Q: What surface of the target, a DUF1993 domain-containing protein from Betaproteobacteria, does this minibinder cover?

A: The modelled site spans helices, neighbouring loops and a bit of strand, mixing charged and nonpolar side chains. All the structures and binding outcomes here come from computation, not measurement.

Q: Here is the target: MTCSLYTASVPVFSRYLRQLDTMLDKAARHVSEQRGGDATLLAARLAPDMFPLRQQISTAIGFSLRACAPVAARAVPVMPPGDADFAALRARIAFALAWLADLPPDQIDGGATRTITTMAGQATHTLNGADYLLHYALPNFFFHLGMAYAILRAQGVPLGKPDFDGFHAYAPGFSFPLVSS

And the 70-residue starting binder: SAAEELVRLFKKNPEDGRKFAAKLVKKLPKKVRMAAVDAAQEHLEKNHKNLGLTKAEASQLADIVADVFN

Call the best design so far the template, and compare each mutant with it. Does M34→F with E45→Q weaken or strengthen binding?

A: It weakens predicted binding. Both swaps sit in binder helix 3, but neither the start nor the mutant can be placed reliably on the target, so contacts offer no explanation. The start remains the template.

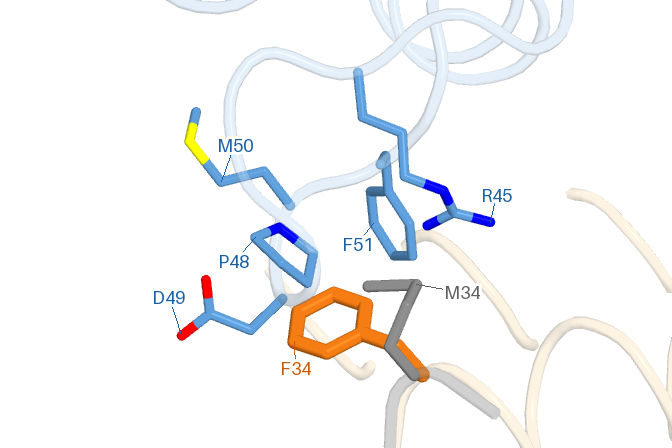
Binder swap M34→F near target D49, M50 and F51, with the old side chain gray, the new one orange and target residues blue. Each close-up shows one of several predicted models, with close polar atoms joined by dashes; only those that persist from model to model count as bonds in the text.

Q: Would A56→V hurt how the binder sticks?

A: No, it should help greatly. The binder now has a credible placement, with V56 in helix 4 resting against target P81. The larger nonpolar side chain plausibly fits the proline ring better. This mutant becomes the template.

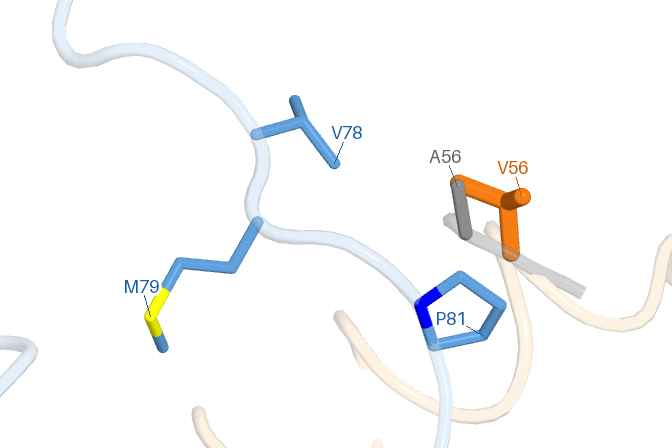
Binder swap A56→V with target V78, M79 and P81.

Q: Is R18→I expected to enhance or reduce affinity?

A: It's expected to reduce it sharply. In helix 2, binder R18 lies against target M119, though near the like charge of target R66. Isoleucine removes that charge, yet the placement becomes uncertain, so arginine's reach or polar tip may matter more than the repulsion. R18 stays.

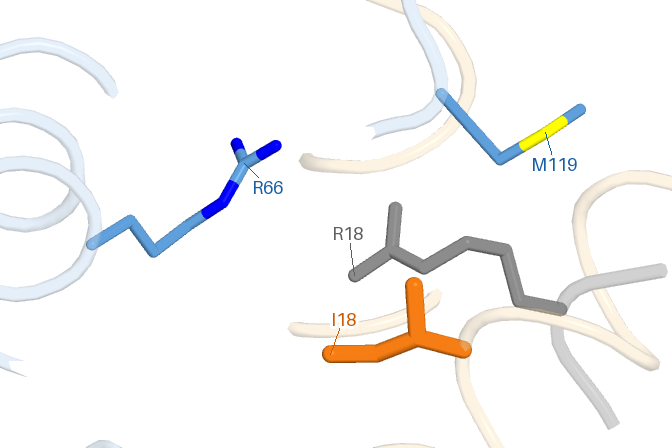
Binder swap R18→I with target R66 and M119.

Q: I'm worried D38→E might wreck binding. Should I be?

A: Yes, predicted binding is far worse, so D38 stays. Either acid at this helix 3 position forms a salt bridge with target R45. The mutant even adds contacts, from binder M34 to target M50 and binder S59 to target R92, so the contacts don't explain the drop.

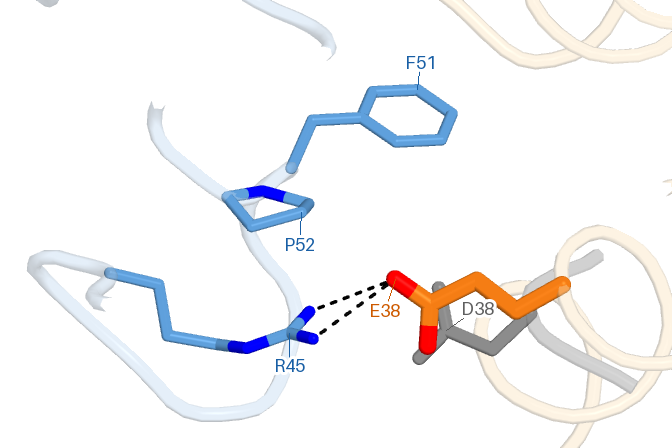
Binder swap D38→E with target R45, F51 and P52.

Q: Would E45→R with F69→Y make the binder better?

A: Probably, yes, and both enter the template. In helix 3, binder E45 sits near the like charge of target D83, whereas arginine forms a salt bridge with it. In helix 4, tyrosine keeps phenylalanine's contact with target F51, while also touching target D49 and hydrogen-bonding to its backbone. Either swap could account for the gain.

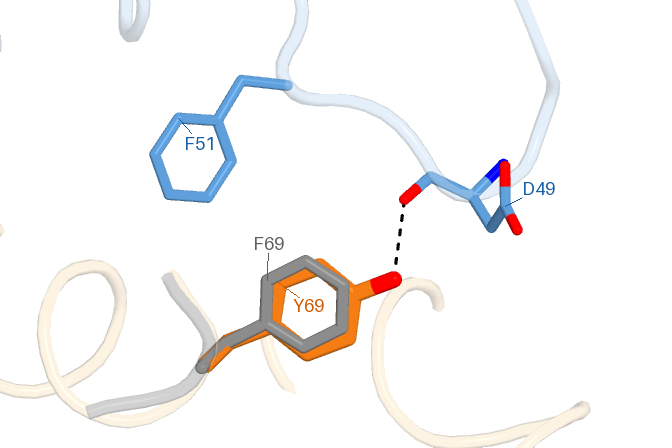
Binder swap F69→Y with target D49 and F51.

Q: Does Y69→W make the binder less effective?

A: Yes, much less, by prediction. Tryptophan holds neither target D49 nor F51 steadily, perhaps because its larger ring fits poorly. Hydrogen bonds from binder S59 to the target G82 backbone and from binder N70 to target H144 also disappear, and binder R18 nears target R66. Y69 stays.

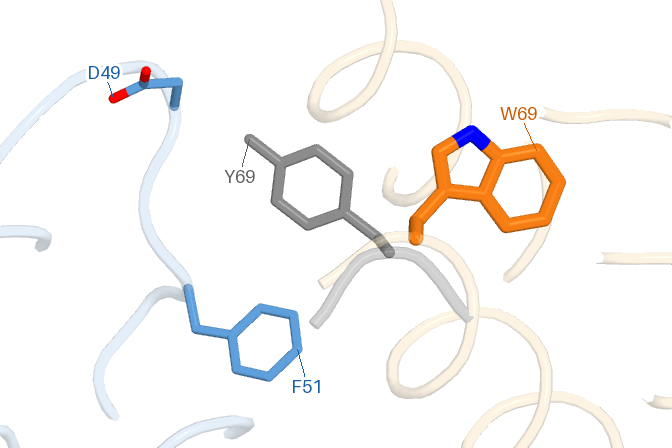
Binder swap Y69→W with target D49 and F51.

Q: Does Y69→A weaken or strengthen binding?

A: It weakens modelled binding and is dropped. Alanine loses the contacts with target D49 and F51, and binder S59 again loses its backbone hydrogen bond. Since larger and smaller side chains both fare worse, tyrosine's particular shape and hydroxyl seem to matter.

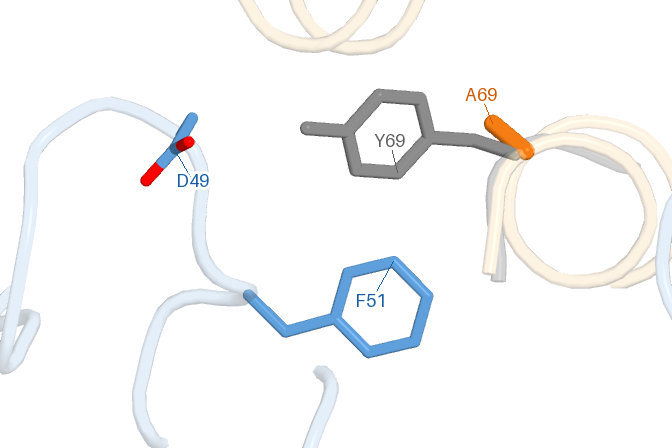
Binder swap Y69→A with target D49 and F51.

Q: Would N70→Q hurt the binder's grip?

A: Yes, it's predicted to hurt, so N70 stays. At the binder's tail, both amides touch target F51 and hydrogen-bond to target H144. However, binder Y69 stops leaning on target D49, and binder R18 approaches target R66. The extra length may shift the surrounding fit.

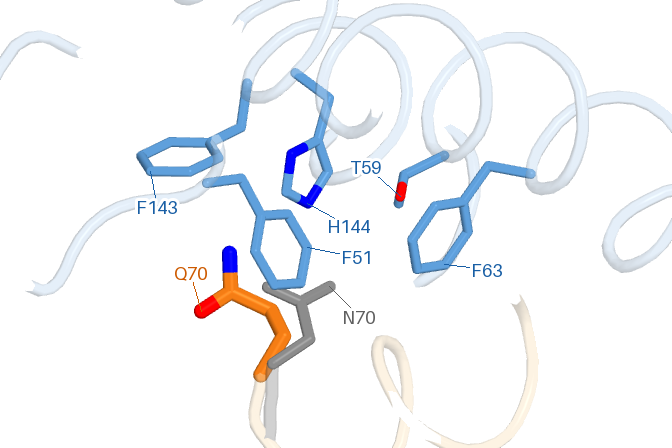
Binder swap N70→Q with target F51, F63 and H144.

Q: Is R18→M with D38→Q expected to raise or lower affinity?

A: It's expected to lower it greatly, and neither is kept. In the template, R18 touches target M119 and D38 pairs with target R45; the mutant has no dependable placement. Losing that charge pair is a plausible cause, but the two effects can't be separated.

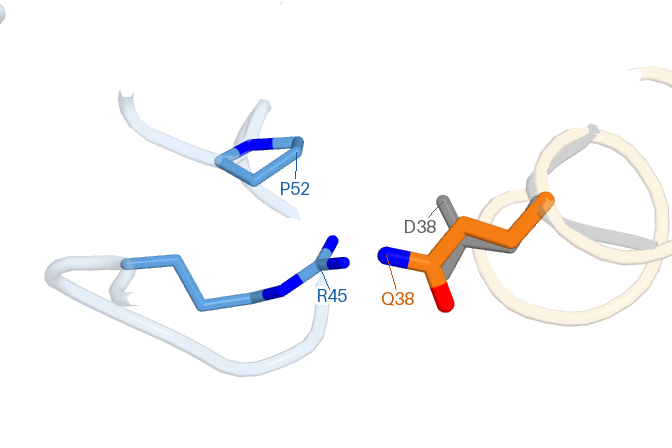
Binder swap D38→Q, laid onto the earlier design's pose, with target R45 and P52.

Q: Should I worry about D38→W?

A: Yes, binding is predicted to worsen severely. A bulky neutral ring can't replace aspartate's salt bridge to target R45, and the binder's position becomes uncertain. The template is unchanged.

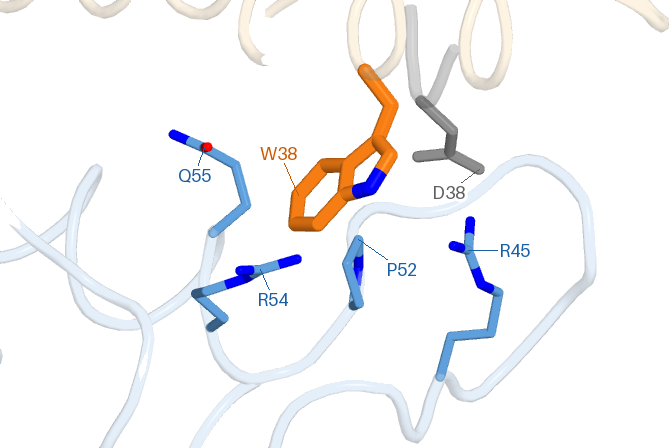
Binder swap D38→W with target R45, P52, R54 and Q55.

Q: Would M34→F with Y69→N improve the binder?

A: Probably not; it looks far worse, and both are dropped. Phenylalanine keeps methionine's contacts with target D49 and F51 and adds target M50. Asparagine loses tyrosine's hold on target D49 and only grazes F51. That loss fits the other results at binder position 69, though either swap may contribute.

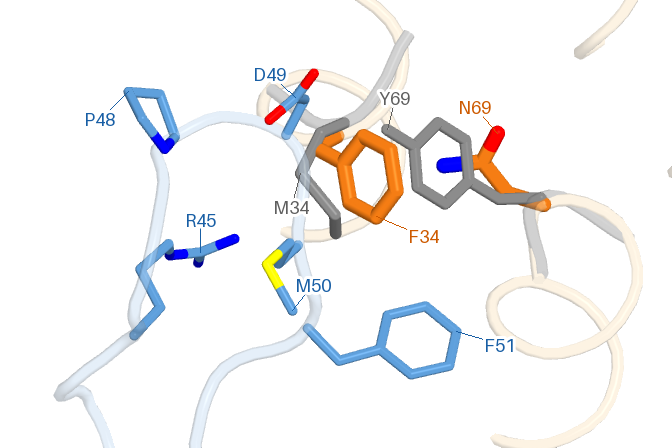
Binder swaps M34→F and Y69→N with target D49, M50 and F51.

Q: Does D38→V leave the binder less effective?

A: Yes, far less in the predictions, with no trustworthy placement. Valine is close to aspartate in size but can't pair with target R45. Given that glutamate also does badly, the position seems to need both negative charge and short reach. D38 stays.

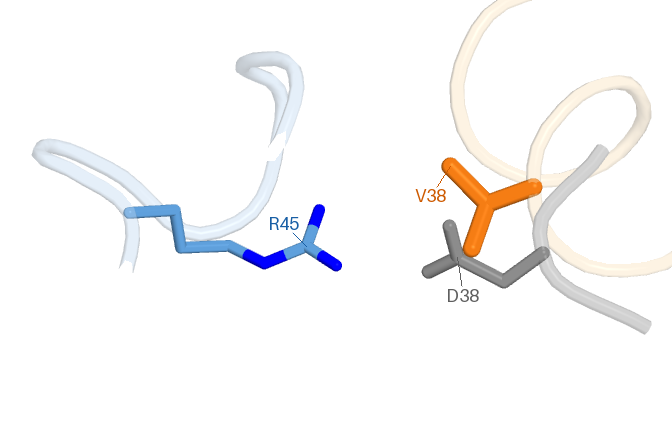
Binder swap D38→V with target R45.

Q: Does N70→L strengthen or weaken binding?

A: It weakens computed binding, so N70 stays. Leucine touches target F51 and H144 but can't make asparagine's hydrogen bond to the histidine. As with glutamine, binder Y69 eases off target D49. Glutamine keeps the bond and still fares worse, so fit probably matters too.

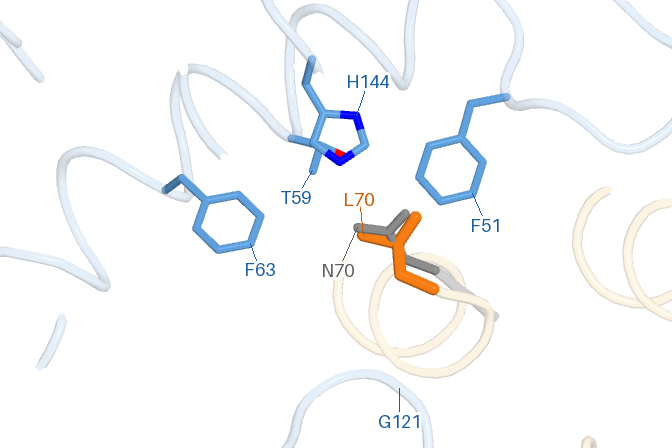
Binder swap N70→L with target F51, F63 and H144.

Q: Would M34→L hurt how the binder sticks?

A: Yes, it's predicted to hurt badly, and M34 stays. Leucine retains the contacts with target D49 and F51 and adds target M50, but binder Y69 no longer rests on D49, and binder R18 nears target R66. Unbranched, flexible methionine may share this loop with the tyrosine more easily.

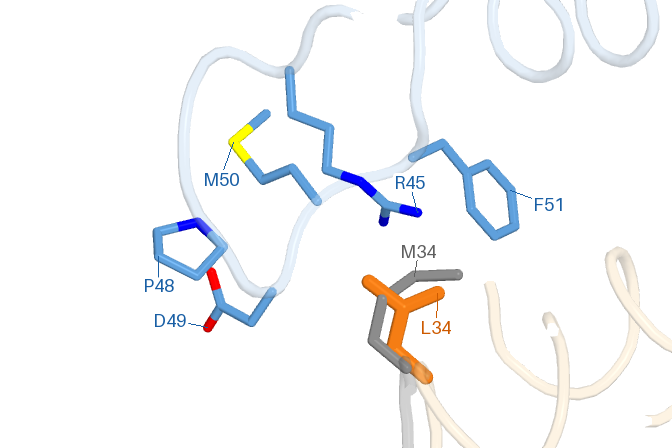
Binder swap M34→L with target D49, M50 and F51.

Q: Is D63→E expected to enhance or reduce affinity?

A: It's expected to enhance it, and it joins the template. Both acids at this helix 4 position form a salt bridge with target R92 while near the like charge of target D83. Glutamate adds hydrogen bonds to target Q55 and S58, presumably through its longer reach. These appear to outweigh a lost bond from binder S59 to the target G82 backbone.

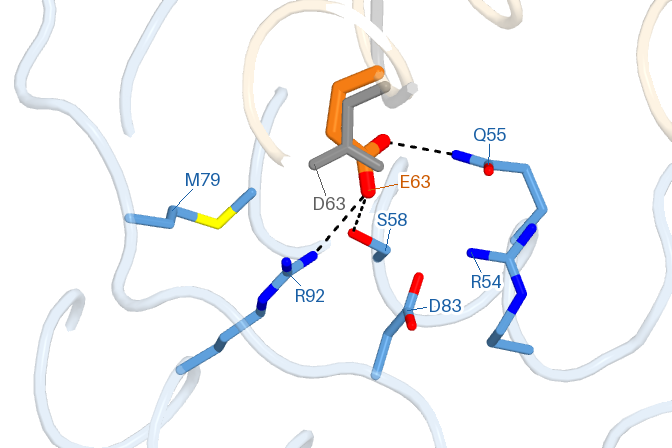
Binder swap D63→E with target Q55, S58, D83 and R92.

Q: I'm worried Q41→K might spoil binding. Should I be?

A: Yes, predicted binding falls steeply. Binder Q41, in helix 3, hydrogen-bonds to target Q55, while the lysine mutant can't be placed with confidence. Lysine may be a poor substitute for the amide, and its charge may be unwelcome near target R54. Q41 stays.

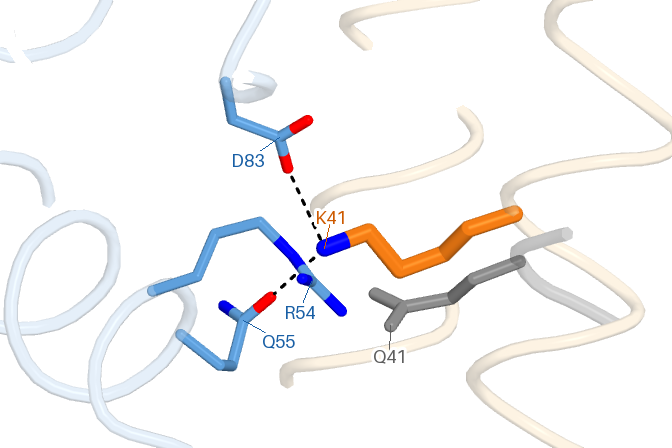
Binder swap Q41→K with target R54, Q55 and D83.

Q: Would R45→Q on the binder make it better?

A: Probably not; it looks about the same, so the template stands. Glutamine only brushes target D83, giving up arginine's salt bridge, but it also removes a positive charge near target R54. The two effects may cancel, or the bridge may add little.

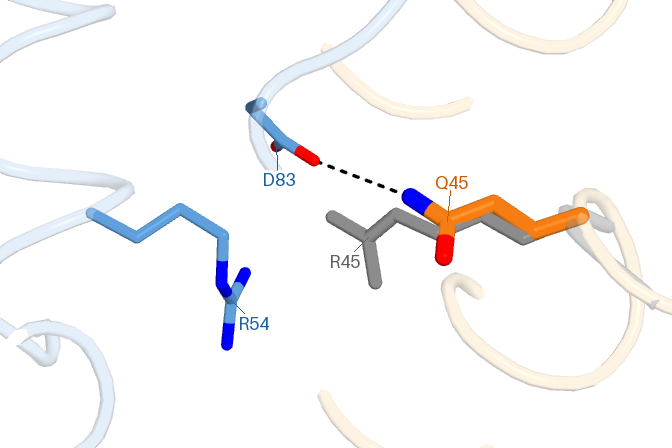
Binder swap R45→Q with target R54 and D83.

Q: Which design comes out best overall?

A: The one carrying E45→R, A56→V, D63→E and F69→Y. It has a confidently modelled interface and is predicted to bind far better than the start.

Its sequence is: SAAEELVRLFKKNPEDGRKFAAKLVKKLPKKVRMAAVDAAQEHLRKNHKNLGLTKVEASQLAEIVADVYN

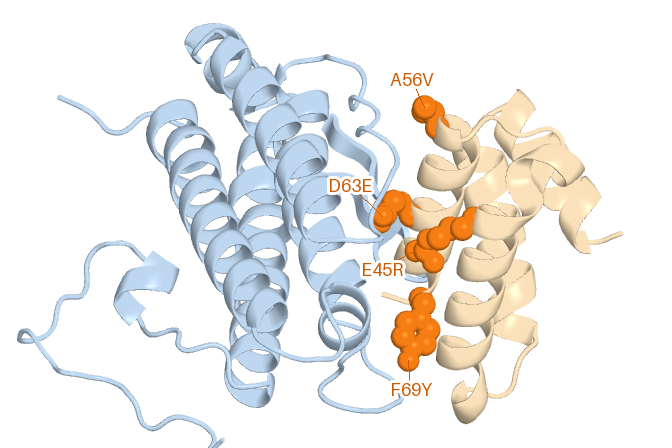
The whole final complex, with the target pale blue, the binder pale orange and side chains that differ from the start as orange spheres.

Q: What does this target want from a binder?

A: The predictions favor an interface carried mainly by binder helices 3 and 4. On helix 3, they favor flexible M34 against target D49 and F51, a short acid at 38 for target R45, and a neutral amide at 41 for target Q55. Binder position 45 accepts arginine or glutamine.

On helix 4, they favor valine at 56 against target P81, the longer acid at 63 to reach target Q55, S58 and R92, and tyrosine at 69 for target F51 and the D49 backbone. Outside these helices, binder N70 suits target H144, and binder R18 lies along target M119 while hydrogen-bonding to the target G121 backbone.

They argue against replacing binder D38, Y69 or N70 with the alternatives tried, and against isoleucine at 18, leucine at 34 or lysine at 41. Even conservative swaps depend on their setting: aspartate to glutamate improves predicted binding at 63 and sharply worsens it at 38.